# Nanobody mutations at the surface of a DUF3788 protein

A helical tryptophan of the target, a bacterial DUF3788 domain-containing protein, meets all three complementarity-determining regions (CDRs) of the starting nanobody. Every structure and binding outcome here comes from computation, not measurement.

Target sequence: MLKQEMYFISDLSLNEKTEIWGIKLMTILEQVSHETMVFMRGKYRLDEIGDGKDELKFKQGQKTILTVYTHDDKFTFLIIFGKKERECFEMQKNEFSTYIHDYYDNSKTYHDGKWMFIDVSTLEQLEEVKKLILIKKKPNRKPFKKENALYSKCGQRCDLCVHYADLDEDMRDIMIPQLIKMWGQTDWSMRCEGCYSENCYCKDEPCNAKGCAPQKGLAECRECGEFPCVKATSADYRSMIHTEVHYADEITWGILPYVPMQYEEQ

Starting nanobody: QWQLVESGGGLVQAGGSLRLSCTASGFKKPIIKMGWYRQTAGNEREWVAFITGAGYPNYADSVKGRFTISRDNAKNTVYLQMNSLKPEDTAVYYCAATHHPFRGMSHWGQGTPVTVSS

Numbering is sequential along each chain and follows no antibody scheme. All mutations are in the binder, and each variant derives from the best design so far, called the template.

## 1. I32L + A54G + Y56F

In CDR1, I32 rests against target W183 and W188. In CDR2, A54 and Y56 touch target M182, and A54 also forms a backbone hydrogen bond with target W183.

The mutations are predicted to stabilize the complex, and the variant becomes the template. In a shifted pose, L32 additionally reaches target Q185, F56 reaches target K181, and the G54 backbone bonds to target M182. Glycine may let the two backbones fit more closely, although no mutation is tested alone.

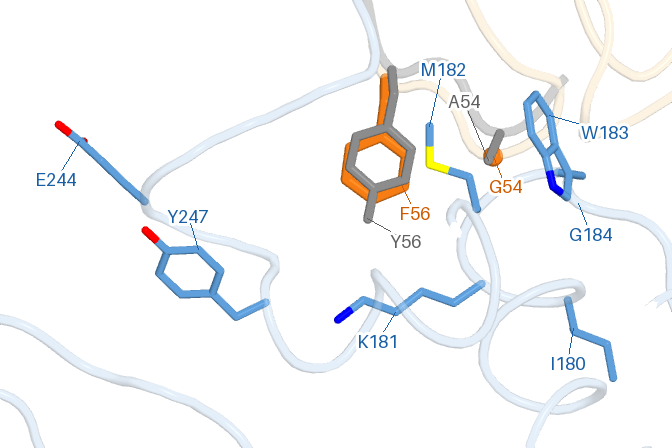
A54G + Y56F near target K181, M182 and W183, with old side chains gray, new ones orange and target residues blue. Each close-up shows one of several predicted models, with close polar atoms joined by dashes; some don't hold up in repeat predictions, and the text doesn't count them.

## 2. G53T + G54R + P101Y + R103Q

G53 grazes target M182 to G184, and G54 bonds to the target backbone. In CDR3, P101 lies against target W183 and W188, and R103 against target Q156.

A large destabilization is predicted, and the template stays. No reliable pose emerges, so crowding by the larger residues at 53, 54 and 101 is only a possibility.

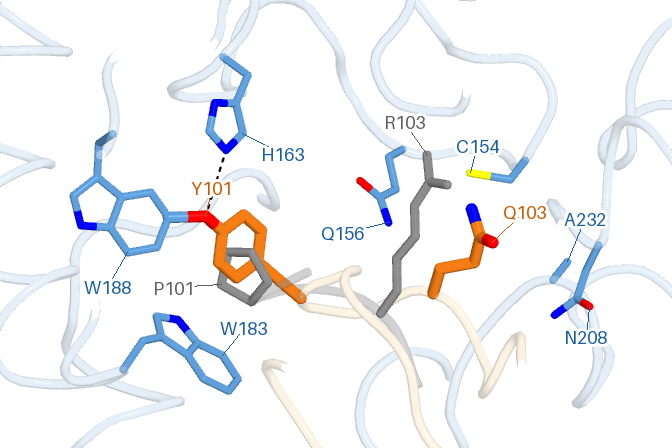
P101Y + R103Q with target Q156, W183 and W188.

## 3. H99T

H99 in CDR3 touches target Y201 and E205 and hydrogen-bonds to both.

Threonine is predicted to stabilize the complex and is carried forward. It keeps both hydrogen bonds, while binder K29 gains packing against target E205. The smaller side chain may leave more room around this glutamate.

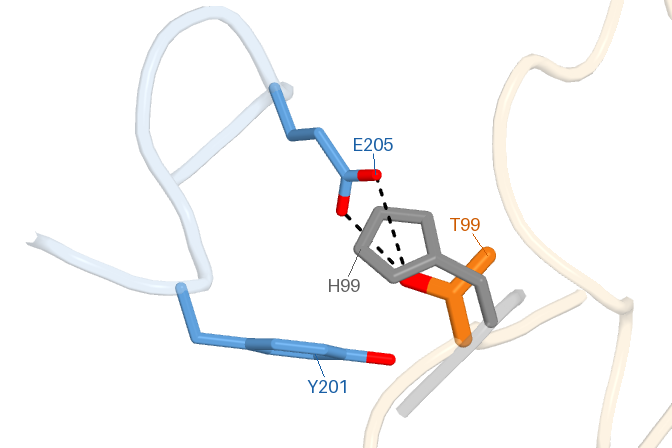
H99T beside target Y201 and E205.

## 4. K29H + L32N + T52F + H107N

K29 in CDR1 forms a salt bridge with target E205, and L32 touches target W183 and W188. T52 in CDR2 bonds to the backbone of target M182, while H107 in CDR3 meets target E205 and P206.

This set is predicted to destabilize the complex strongly and is dropped. The binder cannot be placed with confidence. Loss of the lysine's charge, the leucine's nonpolar surface or the threonine's hydroxyl could each contribute.

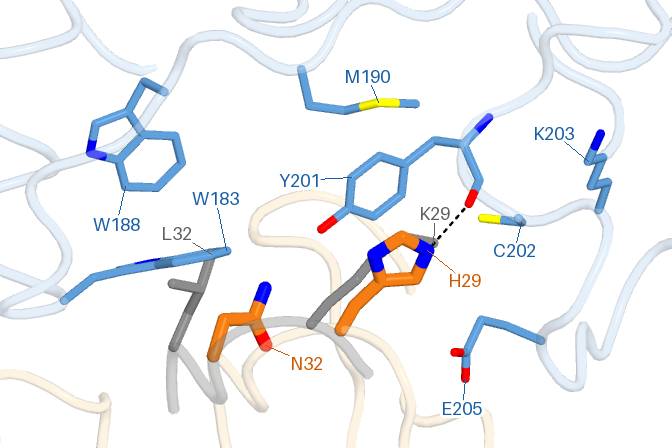
K29H + L32N with target W183, W188, Y201 and E205.

## 5. G54R + R103K + M105R

G54 pairs with the backbone of target M182. In CDR3, R103 touches target C154, and M105 skims target S234 and D236.

The prediction is a much less stable complex, so the template holds. The pose moves, with R54 bonding to the backbone of target K181 and K103 meeting target C202. R105 bonds to target N208 but sits near target R238, and framework Y37 loses its hydrogen bond to target D236. Charge repulsion and lost framework contacts may outweigh the new bonds.

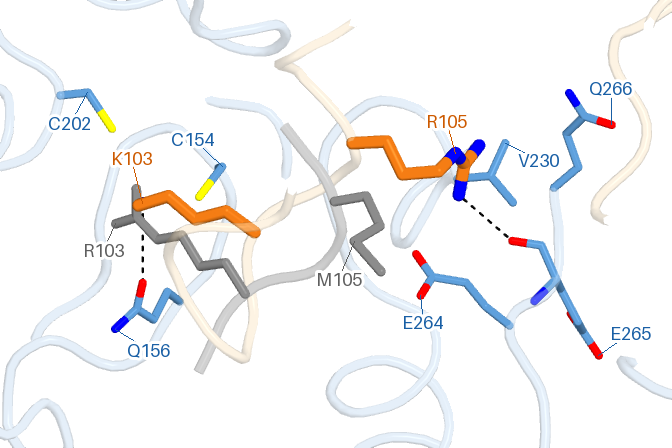
R103K + M105R with target C154, Q156 and C202.

## 6. K29F + P30Q + G54W

Besides its salt bridge, K29 bonds to the backbone of target Y201. Neighbouring P30 touches target Q185, and G54 adjoins target M182.

Together the mutations are predicted to destabilize the complex greatly, and none is kept. No dependable pose is found, but phenylalanine cannot replace the lysine's polar bonds, and tryptophan may be too bulky at 54.

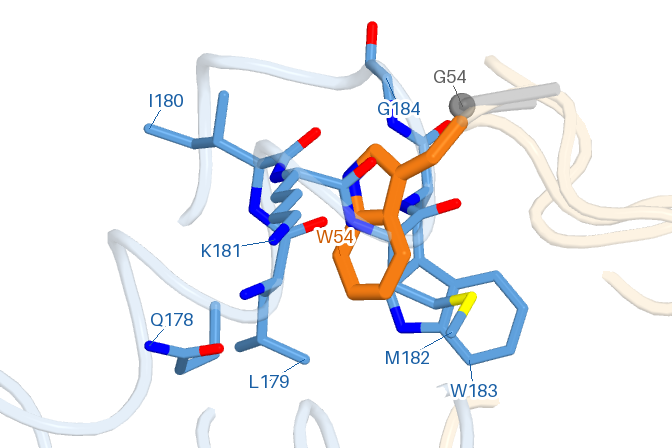
G54W, laid onto the template's pose, near target K181, M182 and W183.

## 7. P57T + H100R + G104A + M105F

P57 in CDR2 has no lasting target contact. In CDR3, H100 lies against target Y201 and C202, while G104 and M105 only brush the region around target D236.

Predicted to stabilize the complex, this variant becomes the template. R100 retains the histidine's packing and adds a hydrogen bond to target Q156. A104 meets target A232, and F105 rests on target D236, bonding to it through the binder backbone. T57 makes no steady contact, so the gain probably comes from CDR3, though individual contributions are unresolved.

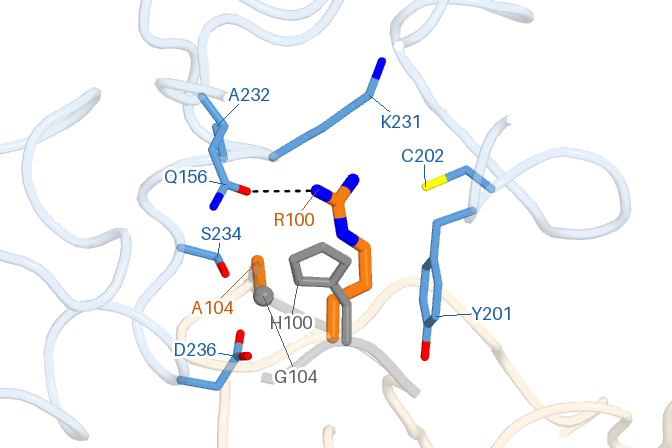
H100R + G104A with target Q156, Y201, C202 and A232.

## 8. L32G + T52V + G53A + R100Y

L32, T52 and, marginally, G53 touch target W183. T52 also bonds to target M182, and R100 to target Q156.

The complex is predicted to be severely destabilized, and the variant is set aside. It yields no trustworthy pose. Plausibly, glycine removes packing against the tryptophan, while valine, though shaped like threonine, lacks its hydrogen-bonding hydroxyl.

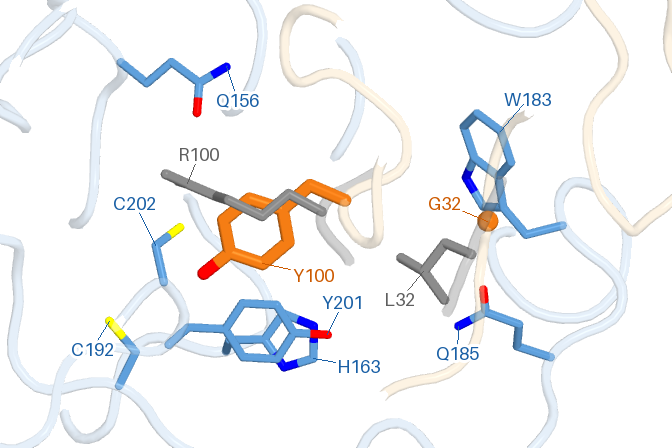
L32G + R100Y with target Q156, W183 and Y201.

## 9. P30A + N58Y + T99D

P30 contacts target Q185, N58 in CDR2 bonds to the backbone of target S239, and T99 bonds to target Y201 and E205.

Predicted stability falls sharply, leaving the template in place. The pose shifts and A30 loses contact, although Y58 reaches target M240, T243 and E250. D99 puts a negative charge beside target E205, a likely source of repulsion.

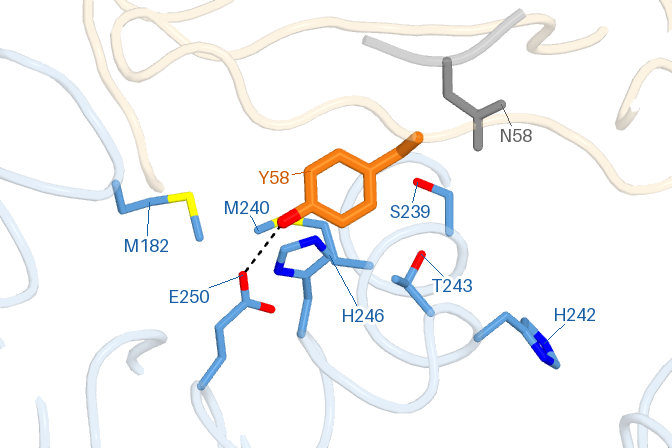
N58Y among target S239, M240, T243 and E250.

## 10. G53R

G53 in CDR2 makes only glancing contact with target M182, W183 and G184.

This mutation alone is predicted to destabilize the complex strongly and is not retained. R53 bonds to the backbone of target G184, but the binder moves: K29 loses its bond to target Y201, and framework W2 leaves target P206. Arginine apparently fits only at the expense of distant contacts.

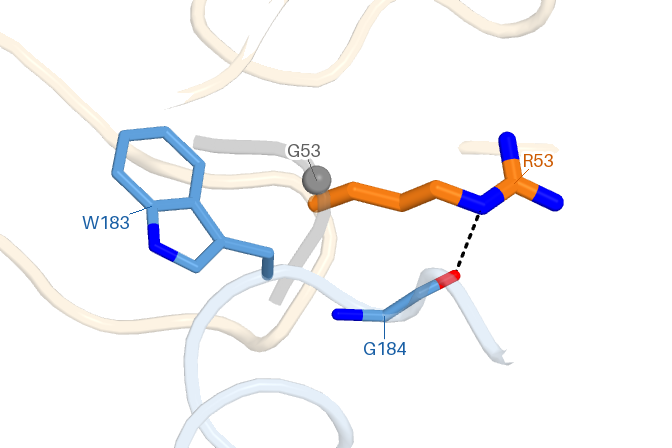
G53R beside target W183 and G184.

## 11. G53R + N58G + R100Y

G53 lies near target G184, while N58 and R100 hydrogen-bond to target S239 and Q156, respectively.

The template is kept, as the predicted destabilization is large. Both hydrogen bonds disappear, although Y100 settles against target Q156, C161, H163 and Y201. R53 bonds to target G184, while G54 loses its bond to target M182. Given variant 10, G53R could suffice to explain the result.

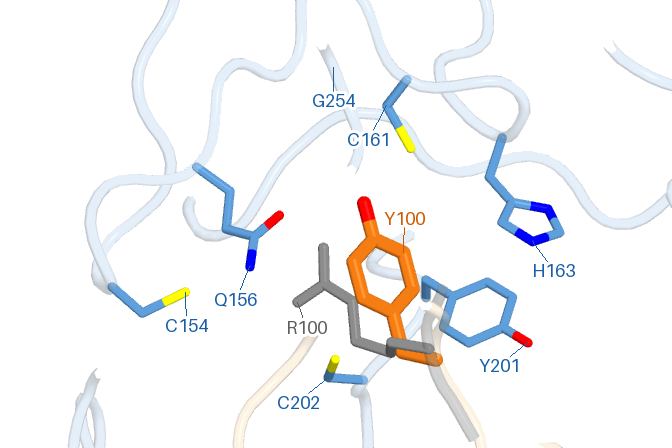
R100Y with target Q156, C161, H163 and Y201.

## 12. K28R + R100K + R103K

K28 in CDR1 scarcely reaches target D204, whereas R100 and R103 both hydrogen-bond to target Q156.

Although they conserve charge, these mutations are predicted to destabilize the complex greatly and are discarded. In a displaced pose, both lysines leave target Q156 for the region around Y201, and R28 has no steady partner. This suggests that arginine's reach and branched hydrogen-bonding group matter at 100, 103 or both.

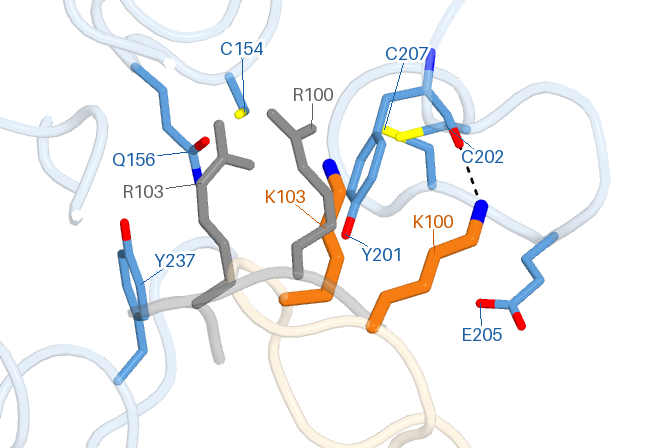
R100K + R103K with target Q156, Y201, C202 and E205.

## 13. F56Y

F56 lies against target K181 and M182, and this mutation restores the starting tyrosine.

Predicted stability is essentially unchanged, and the template keeps phenylalanine. Y56 touches target M182 but not K181. Either ring seems adequate, hinting that Y56F contributes little to variant 1.

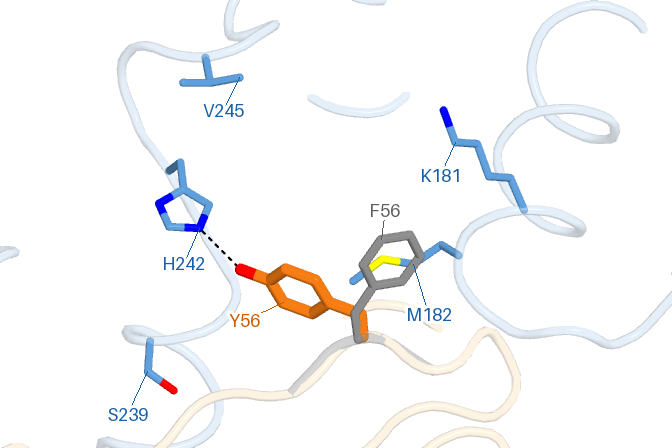
F56Y near target K181 and M182.

## 14. K28T + G53R + N58G

K28 and G53 lightly touch target D204 and G184, respectively, and N58 bonds to target S239.

The combination is predicted to destabilize the complex heavily and is not adopted. T28 and G58 lack steady contacts, and R53 bonds to the backbone of target G184. The pose shifts with losses like those of variant 10, implicating G53R. Variants 9 and 12 share those losses, however, so the shift is not specific to R53.

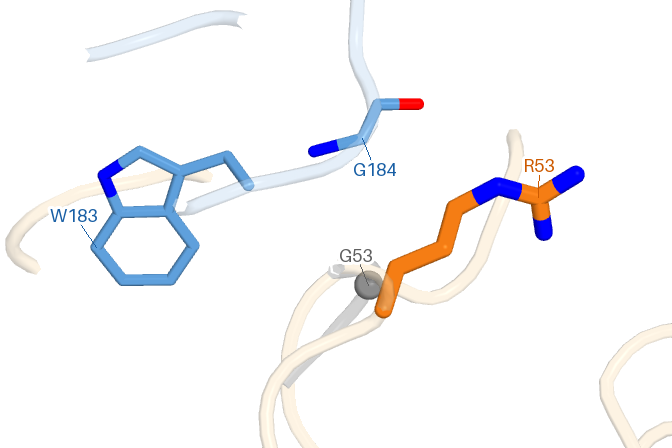
G53R with target W183 and G184.

## The final design and what the target favors

Variant 7 is the best overall. It carries I32L + A54G + Y56F + P57T + H99T + H100R + G104A + M105F and is predicted to form a far more stable complex than the starting nanobody, with a confidently modelled interface.

Final nanobody: QWQLVESGGGLVQAGGSLRLSCTASGFKKPILKMGWYRQTAGNEREWVAFITGGGFTNYADSVKGRFTISRDNAKNTVYLQMNSLKPEDTAVYYCAATTRPFRAFSHWGQGTPVTVSS

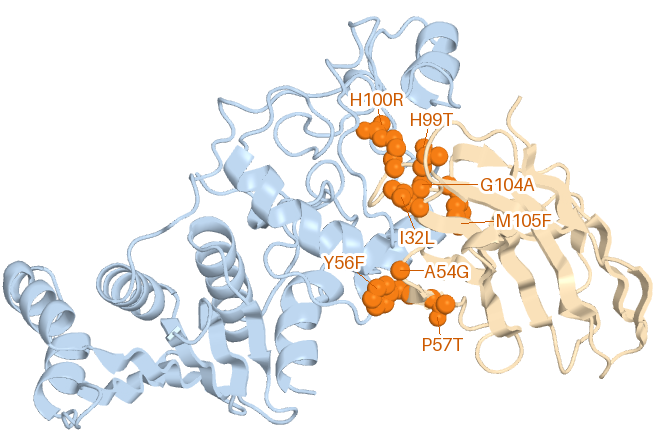
The final complex, with the target pale blue, the binder pale orange and side chains that differ from the start as orange spheres.

The predictions favor nonpolar cover for target W183 and W188, supplied by binder L32 and P101, with F102 also meeting W183. Around target M182, they favor a compact CDR2, with a hydroxyl at 52, glycines at 53 and 54, and either phenylalanine or tyrosine at 56.

Polar contacts complete the modelled interface. Target E205 pairs with binder K29 and the small, neutral T99, while target Q156 takes arginines at binder 100 and 103. Target D236 is held by binder K33, Y37, W47 and F105, and target S239 bonds to binder N58.

The clearest mutation to avoid is G53R. On the weaker evidence of combined mutations, the predictions also disfavor bulk at binder 54, an acid at 99, a positive charge at 105, lysines replacing the CDR3 arginines, and loss of the lysine at 29, nonpolar packing at 32 or the hydroxyl at 52.